Reshaping a nanobody against a DUF7768 protein

A glutamate sits at the start of a helix on the target, a negative charge beside a patch of leucines and isoleucines. That target is a DUF7768 domain-containing protein from Lachnospiraceae, and the binder is a nanobody. All structures and binding effects here are computed rather than measured, and they may be mistaken.

Target sequence: MQSKLCYICSPYRGDIERNTEYARELTRIALDCGYTPITPHLYLTQVLNEEDQEQREKGMAAGTELLKHCRYIFIGSRYGISEGMLAEIQIALEEGITELAQEKGGLVEVYGGQQA

Starting nanobody: QVQLVESGGGLVQAGGSLRLSCAASGSTSGINTMGWYRQAPGKQRELVAAIINDGYARYADSVKGRFTISRGNAKNTVYLQMNSLSVEDTAVYYCAASEKGGLGGGGFSGKFKYWGQGTQVTVSS

In silico complex, binder last:
């Protein structure tokens, strides 16, 4: 069985409305390209209070578990790279998760995390 | 306990170059990620560049192709080579470092554990 799970890595904090719409856009792109997007900051952040340390730690642990089960990571850097995104990129490198980049209306595997 | 010391900031004319250095001292063996942030007056602090593990680098879109992050041979020092500077690059630049697993995930922000005091970069037109 070959996984199509693709972790969507993009910012959340800051301009939350802009960042949420961007996360939806990236999720749609991955889905349209035949991947199964995993976008925790479209839902975990809706039920957990990041200002509560215990809840924040639960959200980080859950997001990390989801990422580690993904074969792919799709990194959206249009609005910068947050500390949370760096952590996810670090995990992807350590786990051998393949980066996808958007090119010519599709997603392609890229160098950096794993060579295609 | 890790201490970070930046150097290399200053005044430069637009189109010019600067090289920032950040030296880490203390118990540095657990440091996995080092990076540079900047904060301009009236703006939020933003990541400029980070170097992960032994050399994987990520850059803010605004500095790609102009800035290069690198790590020194001893792995306790990071550099930021800044070329083709413009007035939009004027900011206080901070060095930051974190241990493996310290930065967050899942849409939740972690924080760099260690920060330098900052060095001013001013780009005049």
């Amino acid at each position: 069985m070959q996984s199509k799970l693709c972790y969507i890595c993009s910012p959340y904090r800051g301009d939350i409305e802009r960042n949420t719409e961007y996360a939806r856009e990236l999720t749609r792109i991955a889905l349209d390209c035949g991947y199964t997007p995993i976008t925790p900051h479209l839902y975990l952040t809706q039920v957990l209070n990041e200002e509560d340390q215990e809840q924040r730690e639960k959200g980080m642990a859950a997001g990390t578990e989801l990422l580690k089960h993904c074969r792919y990571i799709f990194i959206g850097s249009r609005y910068g790279i947050s500390e949370g995104m760096l952590a996810e990129i670090q995990i992807a490198l350590e786990e051998g998760i393949t980066e996808l980049a958007q090119e010519k209306g599709g997603l392609v595997e890229v160098y950096g995390g794993q060579q295609a | 306990q890790v201490q970070l010391v930046e150097s290399g900031g200053g005044l430069v004319q637009a189109g010019g170059s600067l090289r920032l250095s950040c030296a880490a001292s203390g118990s540095t063996s657990g440091i996995n990620t080092m990076g540079w942030y900047r904060q301009a007056p009236g703006k939020q602090r933003e990541l400029v560049a980070a170097i992960i593990n032994d050399g994987y680098a990520r850059y803010a879109d605004s500095v790609k192709g102009r800035f290069t992050i690198s790590r020194g041979n001893a792995k306790n020092t990071v550099y930021l080579q800044m070329n083709s500077l413009s007035v939009e690059d004027t900011a206080v630049y901070y060095c930051a470092a974190s241990e493996k697993g310290g930065l967050g995930g899942g849409g939740f922000s972690g924080k760099f554990k260690y920060w330098g005091q900052g060095t001013q970069v001013t780009v005049s037109s």

Numbering runs sequentially along each chain, with no antibody scheme. The glutamate is the target's Glu83, and the binder meets this site with its framework and its CDR2 and CDR3 loops. Each step compares a variant with the incumbent, the best design so far.

The first step changes the binder's tyrosine 59 to phenylalanine, in CDR2, where it grazes the target's Ile81. For this variant, predicted binding is about the same, so the incumbent stays. Phe59 grazes Ile81 too, suggesting that the missing hydroxyl contributes little.

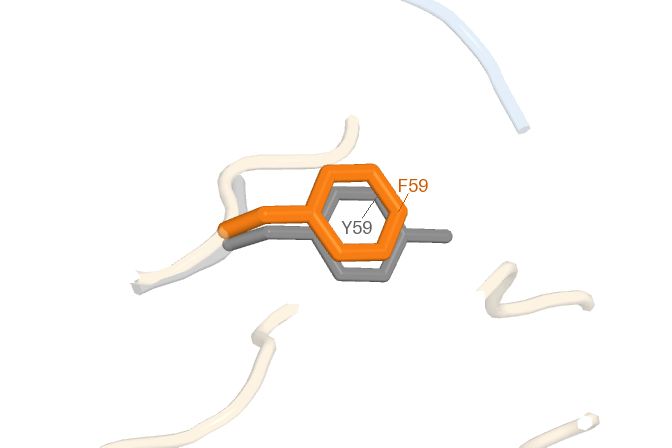
Tyrosine 59 to phenylalanine, with the old side chain gray and the new one orange; target residues, blue in close-ups, are too distant to appear. Throughout, dashed lines are the polar contacts of just the one model drawn; the description keeps to bonds found in a majority of the models.

Next comes glycine 110 to alanine, in CDR3, at the fringe of the target's Arg56 and Glu83. Think of this as a neutral substitution for predicted binding; it is not kept. The added methyl rests against Glu83, but the binder's Tyr37 loses its hydrogen bond there, and its Lys100 loses a salt bridge to the target's Glu94. Gain and losses may cancel.

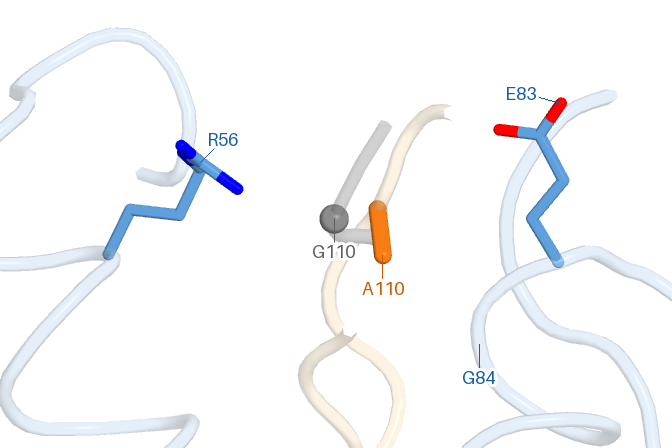
Glycine 110 to alanine, beside the target's Arg56, Glu83 and Gly84.

Step three pairs isoleucine 52 to glutamine with phenylalanine 108 to tyrosine. In CDR2, Ile52 lies against the target's Ile89, Gln90 and Leu93, while CDR3's Phe108 nestles among target residues including Leu44, Leu48 and Met60. Following these substitutions, the binder is expected to bind less tightly, and both are dropped. It cannot be placed reliably on the target. Both changes bring polar groups to largely greasy surfaces, so either could be responsible.

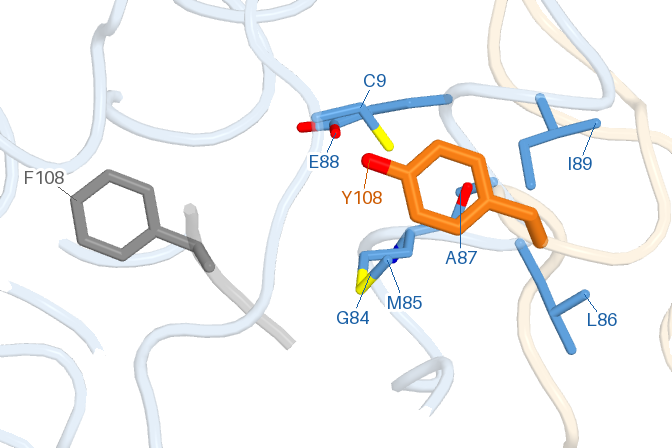
Phenylalanine 108 to tyrosine, overlaid on the earlier design's pose, with the target's Cys9 and Gly84 through Ile89.

Step four changes glycine 55 to asparagine, at a CDR2 position with no lasting target contact. As far as predicted binding goes, this is beneficial, and the variant becomes the incumbent. Asn55 only brushes the target's Gln114, while the binder's Leu103 gains contact with the target's Glu83. These small shifts do not clearly explain the gain.

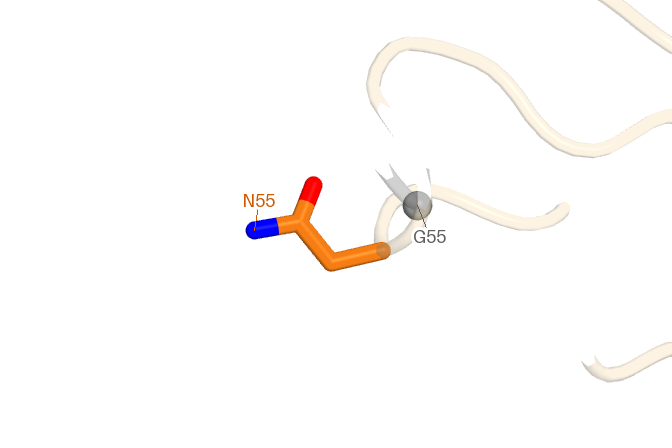
Glycine 55 to asparagine, with no target residue near enough to draw.

Step five makes two CDR3 substitutions, serine 98 to asparagine and phenylalanine 112 to methionine. Ser98 has no stable partner, and Phe112 leans on the target's Glu83 and Leu86. Taken together, they appear to favor modelled binding strongly, and both carry forward. Met112 keeps those contacts and adds a backbone hydrogen bond to Glu83, while Asn98 just reaches the target's Gln90. Hydrogen bonds shuffle elsewhere, and the binder's Thr33 settles against Leu86. Flexible methionine may seat the loop better, though neither substitution is tested alone.

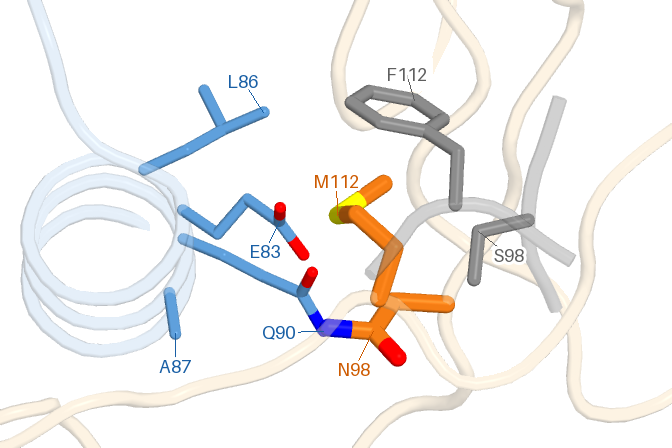
Serine 98 to asparagine and phenylalanine 112 to methionine, with the target's Glu83, Leu86, Ala87 and Gln90.

Step six combines arginine 58 to valine with leucine 103 to glycine. CDR2's Arg58 touches the target's Ile75, Ile81 and Gln115 and forms a salt bridge with its Glu99. CDR3's Leu103 now covers the target's Met60, Ala61 and Thr64. For this variant, the interface is predicted to bind worse, and the incumbent stands. Val58 reaches only Ile81, and Gly103 makes just glancing contacts. Shortening both side chains probably costs packing, in addition to the salt bridge.

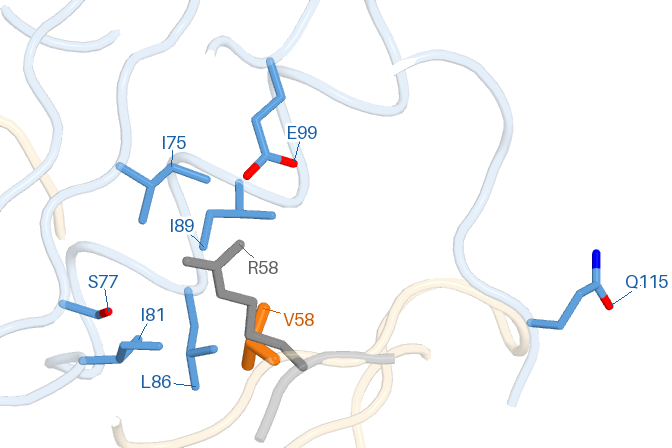
Arginine 58 to valine, with target residues including Ile75, Ile81, Glu99 and Gln115.

Step seven changes arginine 58 to alanine alone, starting from the same packing and salt bridge. Think of this as a large downgrade to predicted binding; arginine stays. No dependable bound arrangement emerges, so there are no new contacts to read. A methyl group is plausibly too short to replace arginine's reach across the target's isoleucines.

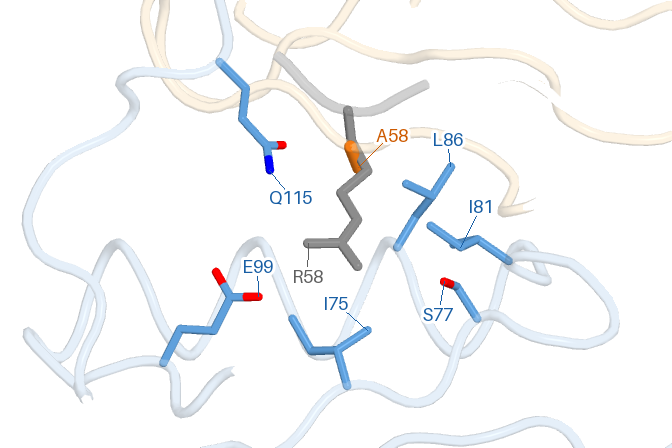
Arginine 58 to alanine, with target residues including Ile75, Ile81 and Glu99.

Step eight changes glycine 105 to alanine, where the CDR3 backbone hydrogen bonds to the target's Gly84 and Glu88. Following this substitution, the binder is expected to hold the target less tightly, so glycine remains. Ala105 touches Gly84 but makes neither bond. The likely reason is that glycine allows a close approach or backbone bend that a methyl obstructs.

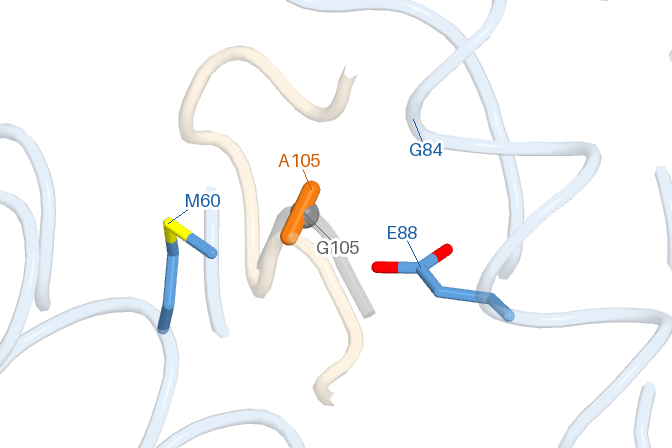
Glycine 105 to alanine, with the target's Met60, Gly84 and Glu88.

Step nine changes threonine 33 to leucine, in CDR1. Thr33 contacts the target's Leu86 and hydrogen bonds to its Gln90. As far as computed binding goes, the substitution is beneficial, and it joins the incumbent. Leu33 lies against both residues, while the binder's Asn32 and Asn98 take up hydrogen bonds to Gln90. A larger nonpolar side chain probably covers Leu86 better while its neighbors satisfy the glutamine.

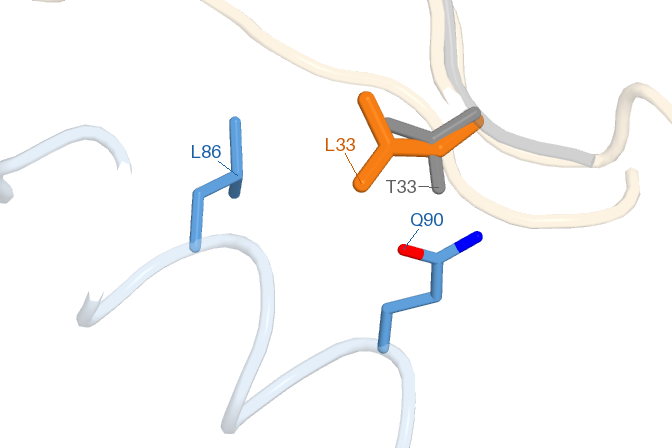
Threonine 33 to leucine, with the target's Leu86 and Gln90.

Step ten pairs arginine 58 to tyrosine with serine 109 to aspartate. Arg58 still meets the target's Ile75, Ile81 and Glu99, and CDR3's Ser109 hydrogen bonds to the target's Glu50 through backbone and side chain. Taken together, the substitutions appear to disfavor predicted binding strongly, and neither is kept. The binder docks differently, with Tyr58 on the target's Ser82 and Glu83, and Asp109 near that same glutamate. Repulsion between acids may contribute, as may the bulky ring.

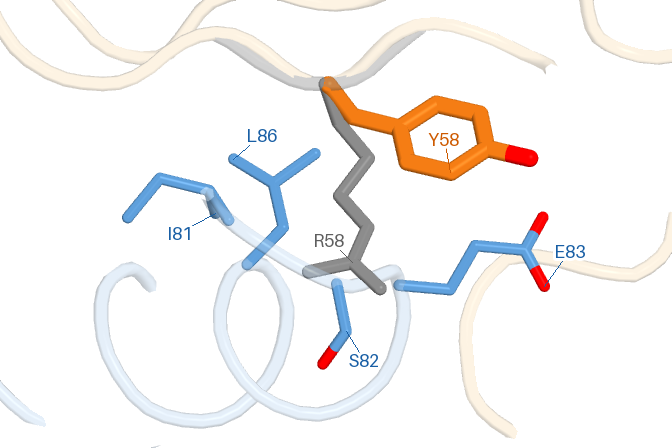
Arginine 58 to tyrosine, with the old binder overlaid on the new pose beside the target's Ile81, Ser82, Glu83 and Leu86.

Step eleven pairs arginine 58 to glutamate with glycine 110 to tyrosine. Arg58 has the same partners, while Gly110 skims the target's Met60, Glu83 and Gly84. For this variant, the interface is predicted to bind better, making it the incumbent. Glu58 gives up the salt bridge and rests on the target's Ile89. Tyr110 spreads over the target's Glu83, Gly84 and Ala87, and the binder's Phe108 gains contact with Met60. The added packing may outweigh the lost bridge, but the pair does not show whether glutamate itself helps.

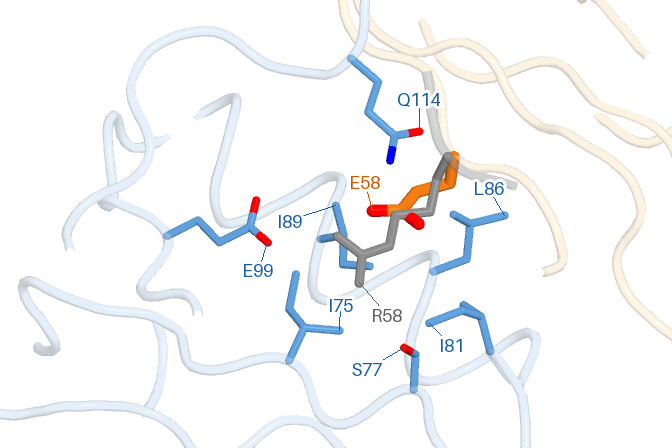
Arginine 58 to glutamate, with target residues including Ile75, Ile81, Ile89 and Glu99.

Step twelve combines isoleucine 52 to alanine with glycine 104 to serine. Ile52 sits on the target's Ile89, Gln90 and Leu93, and the backbone of CDR3's Gly104 hydrogen bonds to the target's Thr64. Think of the pair as a steep downgrade to modelled binding; it is set aside. The binder's placement becomes uncertain. Lost nonpolar bulk or a more constrained loop could each be the cause.

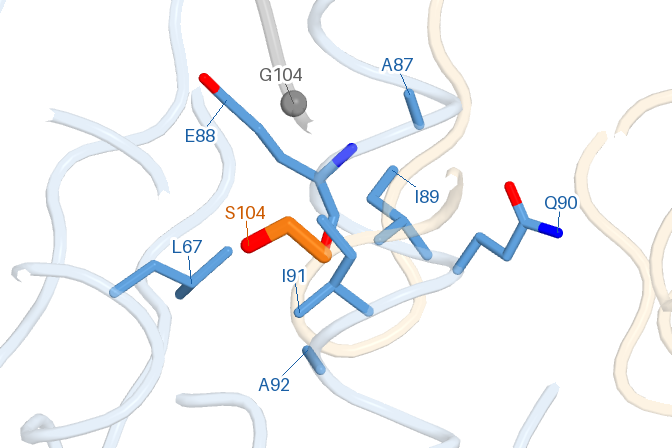
Glycine 104 to serine, overlaid on the earlier design's pose, with the target's Leu67 and Ala87 through Ala92.

Step thirteen changes tyrosine 110 to arginine, where the ring covers the target's Glu83, Gly84 and Ala87. Following this substitution, the binder is predicted to bind far less tightly, so tyrosine stays. Arg110 touches the target's Met60 and Ala87 without forming a salt bridge to Glu83, and the binder's Phe108 loses its Met60 contact. This helix end seems to suit a flat ring better than an opposite charge.

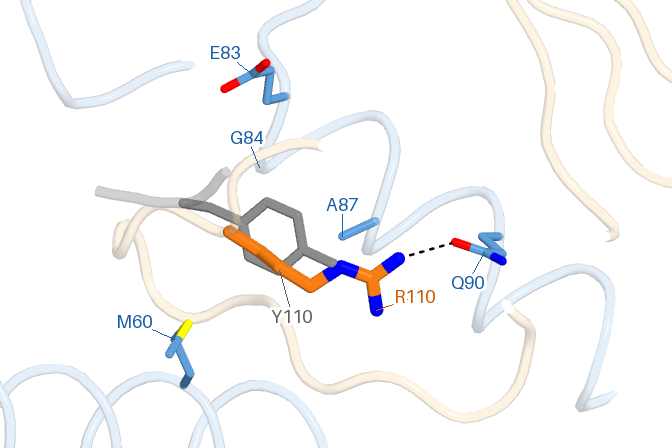
Tyrosine 110 to arginine, with the target's Met60, Glu83, Gly84, Ala87 and Gln90.

Step fourteen pairs asparagine 53 to methionine with serine 109 to histidine. CDR2's Asn53 lightly touches the target's Leu93, and Ser109 hydrogen bonds to the target's Glu50. As far as predicted binding goes, the combination is highly detrimental and is discarded. With no trustworthy placement, the cause stays open, though histidine may be too large for serine's spot.

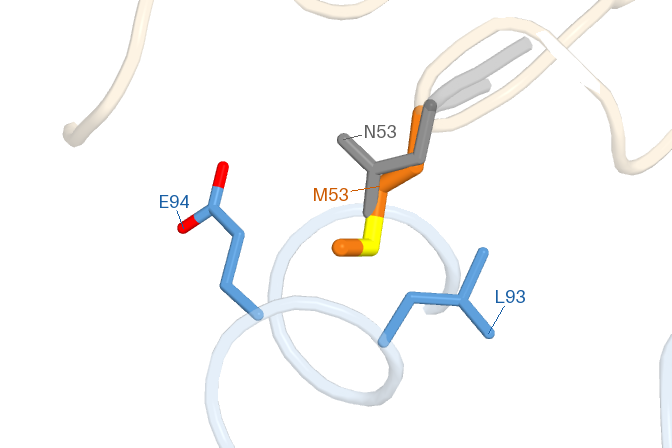
Asparagine 53 to methionine, overlaid on the earlier design's pose, with the target's Leu93 and Glu94.

Step fifteen changes glycine 104 to aspartate, at the backbone link to the target's Thr64. Taken on its own, this appears to disfavor computed binding strongly, and glycine is retained. The binder shifts to another orientation, where Asp104 has no steady partner. Since the serine variant also fares poorly, this turn may have little tolerance for a side chain.

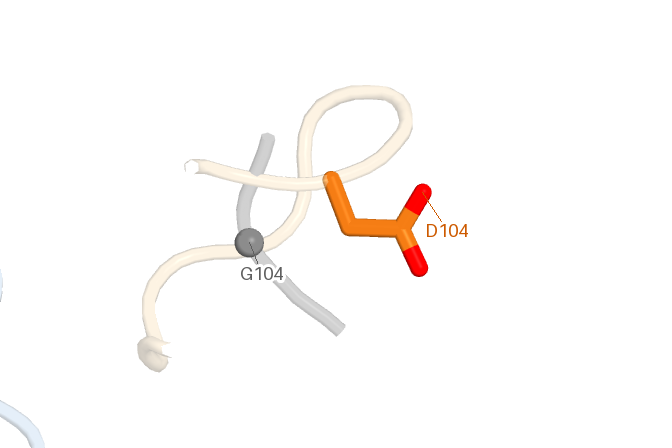
Glycine 104 to aspartate, with the old binder overlaid on the new pose and no target residue near enough to draw.

The best design overall comes from step eleven and is predicted to bind far better than the start. It carries the substituted residues Leu33, Asn55, Glu58, Asn98, Tyr110 and Met112.

Final nanobody: QVQLVESGGGLVQAGGSLRLSCAASGSTSGINLMGWYRQAPGKQRELVAAIINDNYAEYADSVKGRFTISRGNAKNTVYLQMNSLSVEDTAVYYCAANEKGGLGGGGFSYKMKYWGQGTQVTVSS

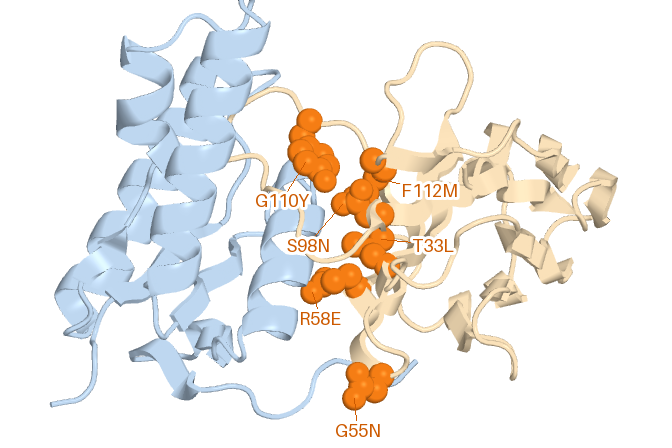
The whole final complex, with the target pale blue, the binder pale orange and side chains that differ from the start as orange spheres.

The predictions favor a binder that covers the target's helix from Glu83 to Glu94 with nonpolar surface: leucine at binder position 33, isoleucine at 52, an aromatic ring at 110 and methionine at 112. Alongside these, the binder's Asn32 and Asn98 supply hydrogen bonds to the target's Gln90. On the neighboring patch around the target's Met60, the favored design keeps the bulky Leu103 and Phe108, linked by glycines whose backbones bond to the target's Thr64, Gly84 and Glu88. The binder's small, polar Ser109 meets the target's Glu50. Binder position 58 fares best with a long, flexible side chain, either arginine or, in company with Tyr110, glutamate.

The clearest things to avoid, each predicted from a single substitution, are alanine at binder positions 58 or 105, aspartate at 104 and arginine at 110. Changes at 52, 53, 103, 108 and 109 also look risky, though that evidence comes only from pairs.